# Substitutions in an antibody Fv against a DUF4329 protein

The target, a DUF4329 domain-containing protein from Dehalococcoides mccartyi: MEREIGVLICKSHQGRLSAGPPAHGDRDSVKVPVKCPAGTDPVALWHTHPSGSLRLSSTDVQTGKDHQIPYICVSNGKKGSTRCYKIKRD

The starting Fv: VH: QVQLVQSGAEVKKPGASVKVSCKASGYTFTKYDLHWVRQAPGQGLEWMGEILLQLDSINYNEKFKSRVTMTRDTSTSTVYMELSSLRSEDTAVYYCARSPPGGPIDLWGQGTTVTVSS VL: DIQMTQSPSSLSASVGDRVTITCRASQGIGKKLAWYQQKPGKAPKLLIYSASNLHTGVPSRFSGSGSGTDFTFTISSLQPEDIATYYCQQYNGDPLTFGQGTKLEIK

A model of the two together, with the target as the first chain:
């Protein structure tokens, strides 16, 4: 059975993107540490949904808000589709 | 009392537009997603789209995307659905409905009957 | 789009009967499946979510099971107030889709 995989995407002030180490979760969730290397800031939290869903969970949304990550992205894996959602700033 | 209260029934001619409102009360409006679902007379339920209130996003059913606009007013806890270029087959009851993000619809408005006739 | 096929389209049963309605998804949806009851002139009402979890206040005679593509809804002992149309609905992918409905009547 496939498990969720999550990756934090970080951006340097020069615009260079980098990915953190993959985190492995269960079939319905994954916990990704929100820690970017010095000189970079989190820009997106990317993860997979083994179910094929491109919809975000309540947990996904709350993680983005809690860590002020601008985007949460989800991939369905099987079809190679990815959807990114912009988190509304409070 | 947790509820969704919709605007009243509408009678329209083909080619016109209709805008239905849905006011939420009794819960934290911005913590949930809002959906629009319609039901033609004697027919099943058809999902039209969702407003993701915690996100800067609206997901439309592709079938309706060219004719439907969904909007929100957070200050009044109200969402709107506008359907343009109406046809007789758009005659239906239009429901607004709520779900937690990624979850099931757990609360429905009372429905708004839209009748499109010559 | 994920198509939901309900069976049967209608059925007639007696008070006390066990009633079974099935729902098949055109692709795997995990357990992201809900069942709704709709009485004439009323909005639908959530009965079961996540395939098998009863929503608050729903009588225990209602139950659901399944995962993936094949799902079953059961009323263990039919009551007169259960006359309604029943819909399954997947919430795994968009567009969200409903089964065509099952109209349940009492003999």
């Amino acid at each position: 059975m496939e498990r969720e995989i999550g990756v934090l995407i970080c951006k340097s002030h020069q615009g260079r993107l980098s990915a953190g180490p993959p985190a492995h979760g269960d079939r319905d969730s994954v916990k990704v540490p929100v820690k970017c290397p010095a000189g970079t800031d989190p820009v997106a939290l990317w993860h997979t949904h083994p179910s094929g869903s491109l919809r975000l969970s309540s947990t996904d949304v709350q993680t983005g808000k809690d860590h002020q990550i601008p985007y949460i992205c989800v991939s369905n894996g099987k079809k190679g589709s990815t959807r990114c959602y912009k988190i509304k700033r409070d | 009392q947790v509820q969704l209260v919709q605007s009243g029934a509408e009678v329209k001619k083909p080619g016109a537009s209709v805008k239905v409102s849905c006011k939420a009360s009794g819960y934290t409006f911005t913590k949930y997603d809002l959906h629009w679902v319609r039901q033609a007379p004697g027919q099943g339920l058809e999902w039209m789209g969702e407003i993701l209130l915690q996100l800067d996003s609206i997901n439309y059913n592709e079938k309706f995307k060219s004719r439907v606009t969904m909007t929100r007013d957070t200050s009044t806890s109200t969402v709107y659905m506008e359907l343009s270029s109406l046809r007789s087959e758009d005659t239906a009851v239009y429901y607004c409905a709520r779900s937690p993000p990624g979850g099931p619809i757990d609360l429905w408005g009372q429905g708004t009957t839209v009748t499109v006739s010559s | 789009d994920i198509q939901m096929t309900q069976s049967p389209s209608s059925l007639s049963a007696s008070v006390g009967d066990r009633v079974t309605i099935t729902c098949r998804a055109s692709q795997g949806i995990g357990k992201k499946l809900a069942w709704y009851q709709q009485k004439p002139g009323k909005a639908p009402k959530l009965l079961i979510y996540s395939a098998s979890n009863l929503h608050t206040g729903v009588p225990s005679r209602f139950s659901g099971s399944g995962s993936g593509t094949d799902f079953t809804f059961t009323i263990s002992s039919l009551q007169p107030e259960d006359i309604a149309t029943y819909y399954c609905q997947q919430y795994n992918g968009d567009p969200l889709t409903f089964g065509q409905g099952t109209k349940l009547e009492i003999k």

The site includes a target loop bearing Ser51, Ser53, Arg55 and Leu56, a helix bearing Ser58, Val61 and Lys65, and a strand from Arg83 to Lys86 that leads into Ile87 and Lys88. Binder residues are marked HC (heavy chain) or LC (light chain), and each chain is numbered sequentially.

Structures and outcomes alike come from computation, with nothing measured in a lab. Each variant is compared with its parent, the best design so far.

## HC E50K

Q: HC Glu50, in CDR-H2, forms a salt bridge with target Arg55. Is the E50K variant predicted to bind more tightly than the parent?

A: No, far less tightly, and it cannot be placed reliably on the target. Reversing the charge probably turns attraction to Arg55 into repulsion.

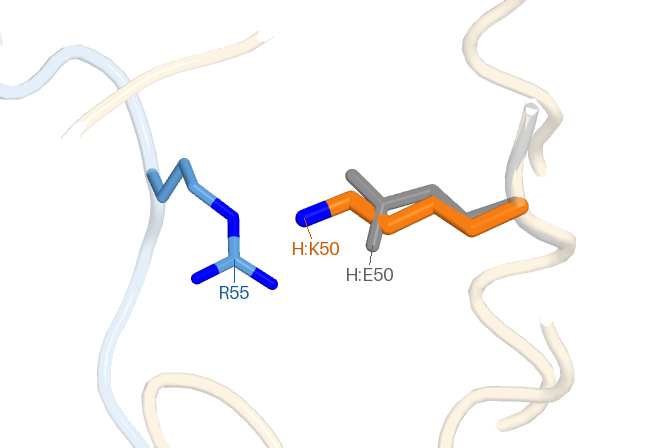
HC E50K is overlaid on the parent's pose beside target Arg55, with the old side chain gray, the new one orange and the target blue. Dashes in these pictures mark polar contacts in a single prediction; the discussion ignores those that don't recur across predictions.

## LC N92D

Q: LC Asn92, in CDR-L3, hydrogen-bonds to target Ser51 and, through its backbone, Ser53. Does N92D represent an improvement in predicted binding?

A: No, a large regression, with no dependable binding geometry. Aspartate keeps the shape but adds a negative charge, which this loop may accommodate poorly.

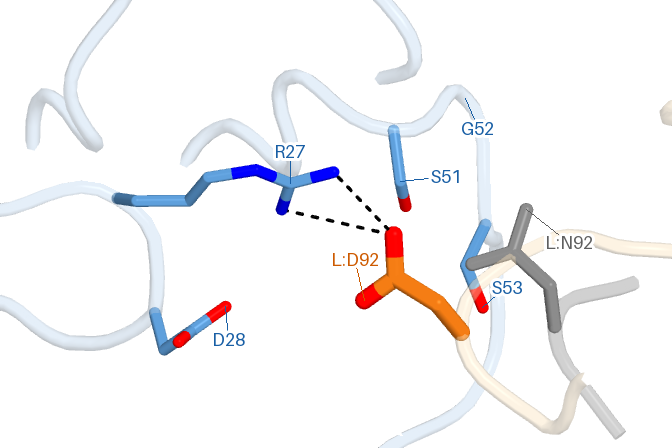
LC N92D is shown with target Arg27, Asp28, Ser51 and Ser53.

## HC P101S, LC N92M and LC D94L

Q: HC Pro101, in CDR-H3, touches and hydrogen-bonds to target Ser58. LC Asn92 bonds to target Ser51 and Ser53, and LC Asp94 pairs with target Arg83. How would these substitutions change the modelled interaction?

A: They likely wouldn't change its strength, so the parent stays. HC Ser101 still touches Ser58, LC Met92 lies against Ser51 and Ser53, and LC Leu94 meets target Arg55. New hydrogen bonds from the HC to Arg55 and Arg83 may offset the lost polar contacts.

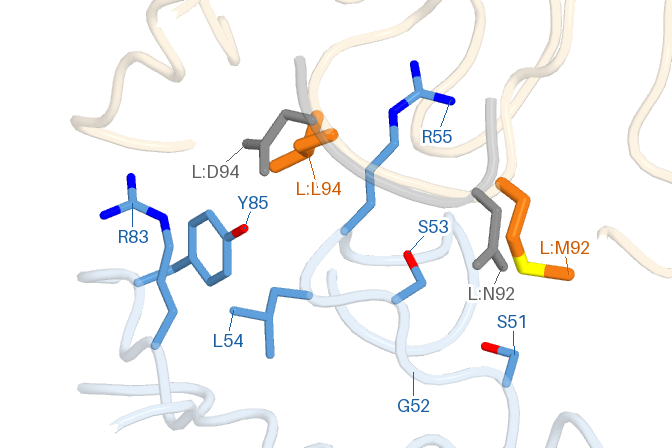
LC N92M and D94L are shown with target Ser51, Ser53, Arg55 and Arg83.

## HC P101Q, HC G102K and LC G93T

Q: HC Pro101 and Gly102 bond to the backbones of target Ser58 and Leu56, while LC Gly93 grazes target Ser53 and Arg55. After these substitutions, is the Fv expected to bind more or less avidly?

A: Far less avidly, it seems, and no trustworthy complex emerges. Lysine may crowd the loop and repel Arg55, but its effect is not isolated.

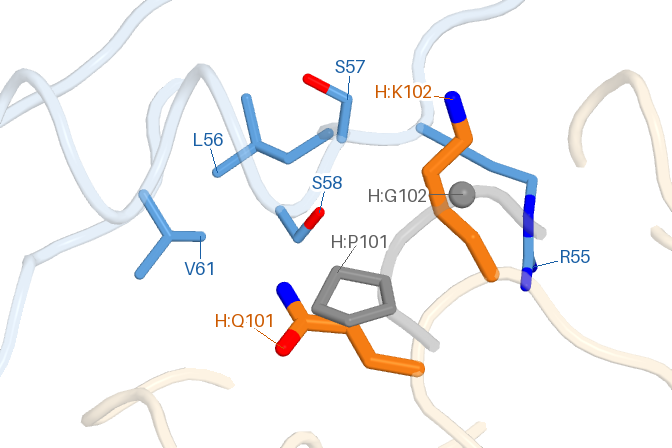
HC P101Q and G102K are shown with target Arg55, Leu56 and Ser58.

## HC P101T

Q: HC Pro101 rests against target Ser58 and hydrogen-bonds to it. Is the P101T variant predicted to bind more tightly than the parent?

A: Yes, more tightly, and it becomes the parent. HC Thr101 keeps the bond between backbones and reaches target Leu56, while LC Asp94 settles against target Arg55. A small branched side chain may fit this surface well enough to outweigh the hydrogen bonds lost elsewhere.

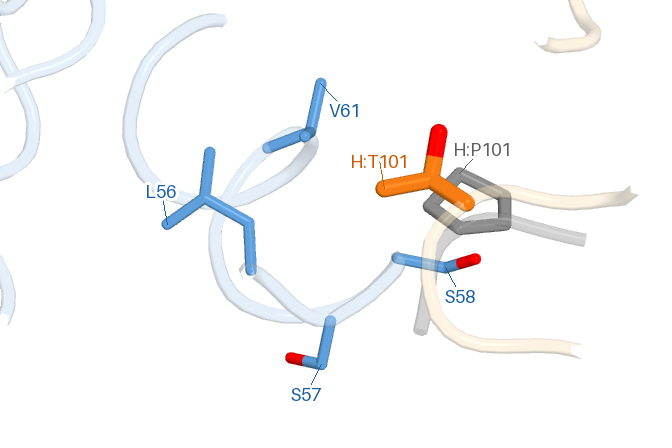
HC P101T is shown with target Leu56, Ser57, Ser58 and Val61.

## HC L52G and HC G102N

Q: HC Leu52, in CDR-H2, leans on target Tyr85, and HC Gly102 now only brushes target Leu56. Does this variant represent an improvement in predicted binding?

A: No, a large regression, leaving its placement uncertain. Glycine at HC 52 removes a hydrophobic contact, and asparagine may not fit where HC Gly102 sits. Either could be responsible.

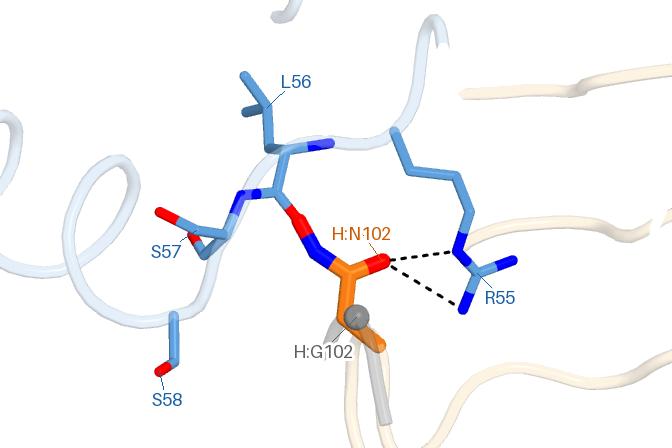
HC G102N is shown with target Arg55 through Ser58.

## HC L55R, HC D56Y and LC Y91N

Q: In CDR-H2, HC Leu55 nestles among target Val61, Tyr85 and Ile87, and HC Asp56 skims target Lys86. LC Tyr91, in CDR-L3, lightly contacts target Arg55. How would these substitutions change the modelled interaction?

A: They would weaken it greatly, with no convincing arrangement found. Arginine in a hydrophobic patch is a plausible cause, as is losing an acid near Lys86.

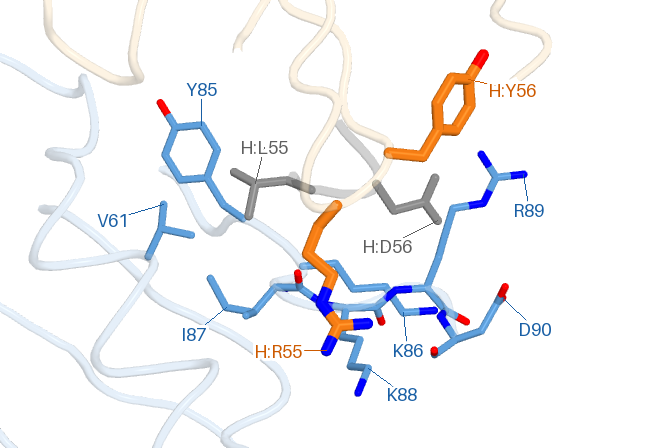
HC L55R and D56Y are overlaid on the parent's pose beside target Val61 and Tyr85 through Lys88.

## HC L55P and LC Y91M

Q: HC Leu55 covers that same hydrophobic patch, and LC Tyr91 just reaches target Arg55. After these substitutions, is the Fv expected to bind more or less avidly?

A: Far less avidly, it seems, and its contacts cannot be assigned. Proline may distort CDR-H2, though the LC substitution could also contribute.

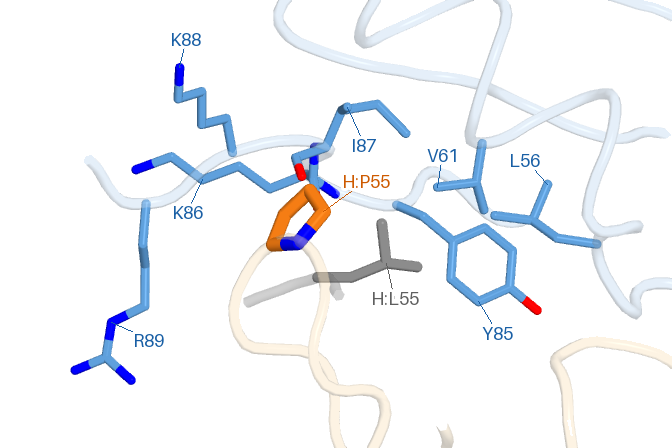
HC L55P is overlaid on the parent's pose beside target Leu56, Val61, Tyr85 and Ile87.

## HC D56E and HC S57Y

Q: HC Asp56 and Ser57 make only glancing contact with target Lys86 and Tyr85, respectively. Is this variant predicted to bind more tightly than the parent?

A: Yes, more tightly, and both substitutions carry forward. HC Glu56 forms a salt bridge and a backbone hydrogen bond with Lys86 and touches target Lys88. HC Tyr57 lies against target Arg83 and Tyr85, hydrogen-bonding to the arginine. The longer side chains probably close a gap to the strand, but their contributions are not separated.

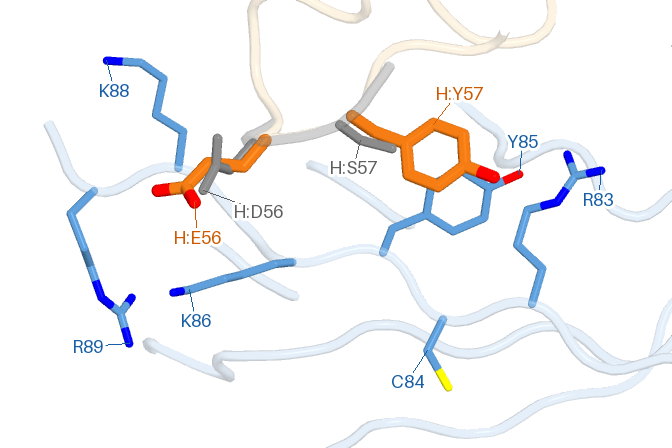
HC D56E and S57Y are shown with target Arg83, Tyr85, Lys86 and Lys88.

## HC L55I and HC E56D

Q: HC Leu55 contacts target Leu56, Val61, Tyr85 and Ile87, while HC Glu56 engages target Lys86 and Lys88. Does this variant represent an improvement in predicted binding?

A: No; it is neither better nor worse, and the parent stays. HC Ile55 retains Tyr85 and Ile87, and HC Asp56 forms a salt bridge with Lys88. Either acid seems acceptable beside these lysines.

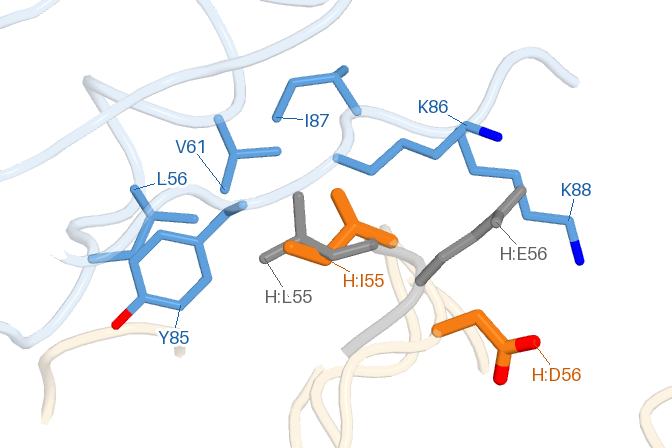
HC L55I and E56D are shown with target Leu56, Val61 and Tyr85 through Lys88.

## HC Q54F, HC N59D and HC G102R

Q: In CDR-H2, HC Gln54 touches target Val61 and Lys65 and bonds to the target backbone at Lys88, while HC Asn59 grazes target Arg55 and Arg83. HC Gly102 bonds to target Leu56. How would these substitutions change the modelled interaction?

A: They would weaken it greatly, leaving no credible docked structure. Every variant replacing HC Gly102 fares badly, suggesting a need for glycine's size or flexibility, although other substitutions always accompany that change.

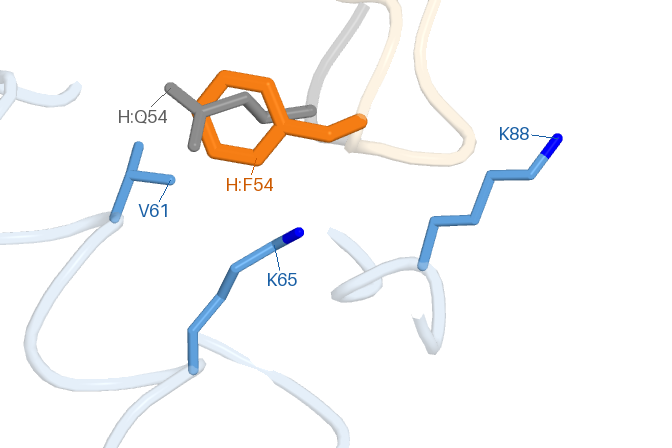
HC Q54F is shown with target Val61, Lys65 and Lys88.

## HC Y57R, LC Y91G and LC L96P

Q: HC Tyr57 lies against target Arg83 and Tyr85. LC Leu96, in CDR-L3, presses on target Arg55, which LC Tyr91 brushes. After these substitutions, is the Fv expected to bind more or less avidly?

A: Less avidly, it seems. HC Arg57 keeps both neighbours but brings a positive charge close to Arg83, while LC Gly91 and Pro96 contact Arg55 much as before. Repulsion is a likely factor, though CDR-L3 may also be strained.

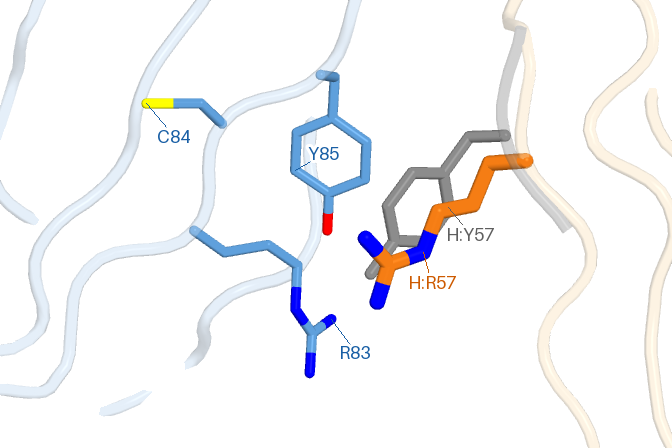
HC Y57R is shown with target Arg83, Cys84 and Tyr85.

## HC L34M, HC L53M and HC L55A

Q: HC Leu34, in CDR-H1, has no consistent target contact, HC Leu53 skims target Lys88, and HC Leu55 contacts target Leu56, Val61, Tyr85 and Ile87. Is this variant predicted to bind more tightly than the parent?

A: Yes, more tightly, and all three substitutions carry forward. The methionines add no contacts, and HC Ala55 retains only Tyr85 and Ile87. HC Leu52 now reaches target Leu56, and the LC Tyr91 backbone bonds to target Arg55, although HC Glu56 loses its salt bridge. Alanine may let its neighbours settle closer, but the contacts do not clearly explain the gain.

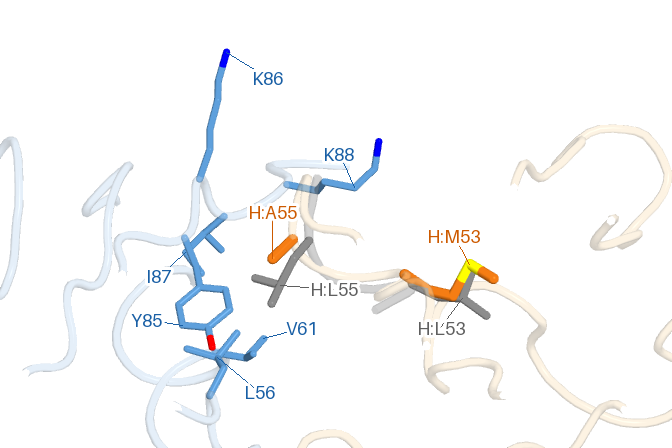
HC L55A and L53M are shown with target Leu56, Val61, Tyr85, Ile87 and Lys88.

## HC M53Y and HC E56W

Q: HC Met53 just reaches target Lys88, while HC Glu56 lies along target Lys86 and Lys88, bonding to the former's backbone. Does this variant represent an improvement in predicted binding?

A: No, a regression. HC Trp56 preserves those contacts and HC Tyr53 adds a backbone hydrogen bond to Lys88, so contacts alone do not account for it. Losing negative charge beside the lysines may matter.

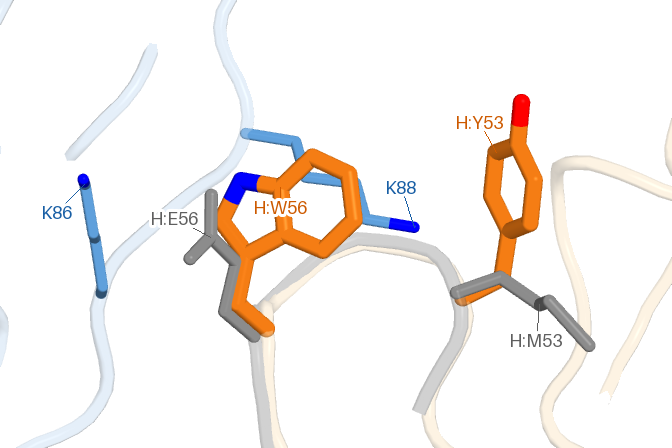
HC E56W and M53Y are shown with target Lys86 and Lys88.

## HC Q54N and HC A55L

Q: HC Gln54 touches target Val61 and hydrogen-bonds to target Lys65 and Lys88. HC Ala55 sits against target Tyr85 and Ile87. How would these substitutions change the modelled interaction?

A: They would weaken it. HC Asn54 keeps glutamine's contacts, and HC Leu55 regains target Leu56 and Val61. However, HC Leu52 loses target Leu56, and LC Tyr91 loses its bond to target Arg55. This reversal suggests that alanine fits better, though shortening HC Gln54 could also contribute.

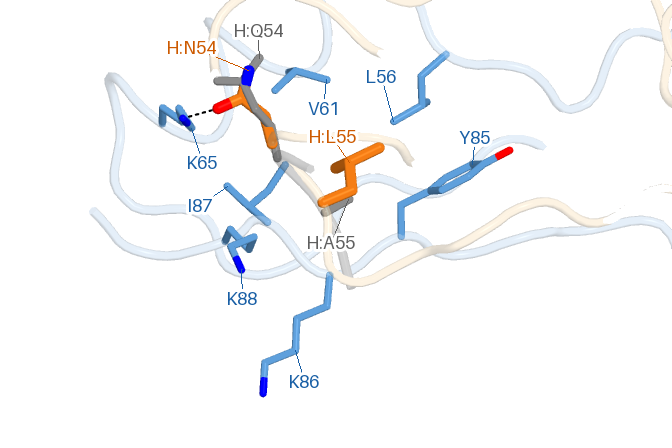
HC Q54N and A55L are shown with target Leu56, Val61, Lys65, Tyr85 and Ile87.

## HC Y57F and LC Y91G

Q: HC Tyr57 rests on target Arg83 and Tyr85, hydrogen-bonding to the arginine, and the LC Tyr91 backbone bonds to target Arg55. After these substitutions, is the Fv expected to bind more or less avidly?

A: Apparently neither; predicted binding looks unchanged, and the parent stays. HC Phe57 still covers Arg83 and Tyr85, but both hydrogen bonds disappear. The ring at HC 57 probably matters more than its hydroxyl.

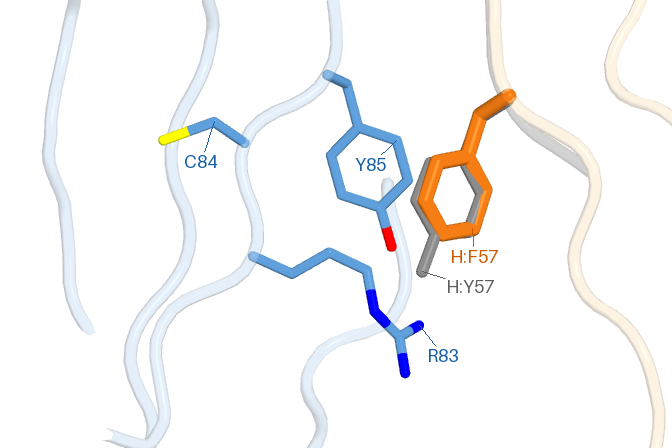
HC Y57F is shown with target Arg83, Cys84 and Tyr85.

## What this target wants from a binder

The best design overall carries HC L34M, L53M, L55A, D56E, S57Y and P101T: VH: QVQLVQSGAEVKKPGASVKVSCKASGYTFTKYDMHWVRQAPGQGLEWMGEILMQAEYINYNEKFKSRVTMTRDTSTSTVYMELSSLRSEDTAVYYCARSPTGGPIDLWGQGTTVTVSS VL: DIQMTQSPSSLSASVGDRVTITCRASQGIGKKLAWYQQKPGKAPKLLIYSASNLHTGVPSRFSGSGSGTDFTFTISSLQPEDIATYYCQQYNGDPLTFGQGTKLEIK

Its predicted binding is far better than that of the starting Fv, with moderate confidence in the modelled interface.

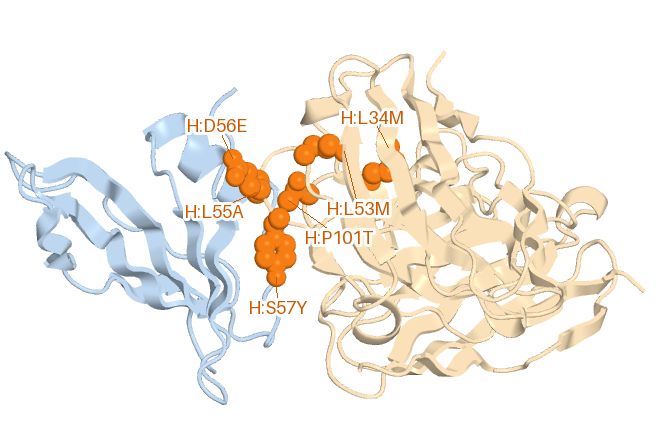
The final complex shows the target in pale blue, the binder in pale orange and the side chains that differ from the start as orange spheres.

The predictions favor acidic partners for this positively charged site: HC Glu50 against target Arg55, and an acid at HC 56 beside target Lys86 and Lys88. LC Asp94 pairs with target Arg55 and Arg83, though it appears more replaceable.

They also favor a close fit over sheer bulk. HC Leu52 and a small HC Ala55 share the patch formed by target Leu56, Tyr85 and Ile87, while an aromatic ring at HC 57 covers target Arg83 and Tyr85. HC Gln54, Glu56, Thr101 and Gly102 hydrogen-bond to the target's backbone, and threonine at HC 101 is the only gain traced to a single substitution.

The clearest things to avoid are lysine at HC 50 and aspartate at LC 92. With less certainty, because the substitutions come in groups, the predictions also disfavor replacing HC Gly102, glycine at HC 52, arginine or proline at HC 55, aromatics at HC 56 and arginine at HC 57.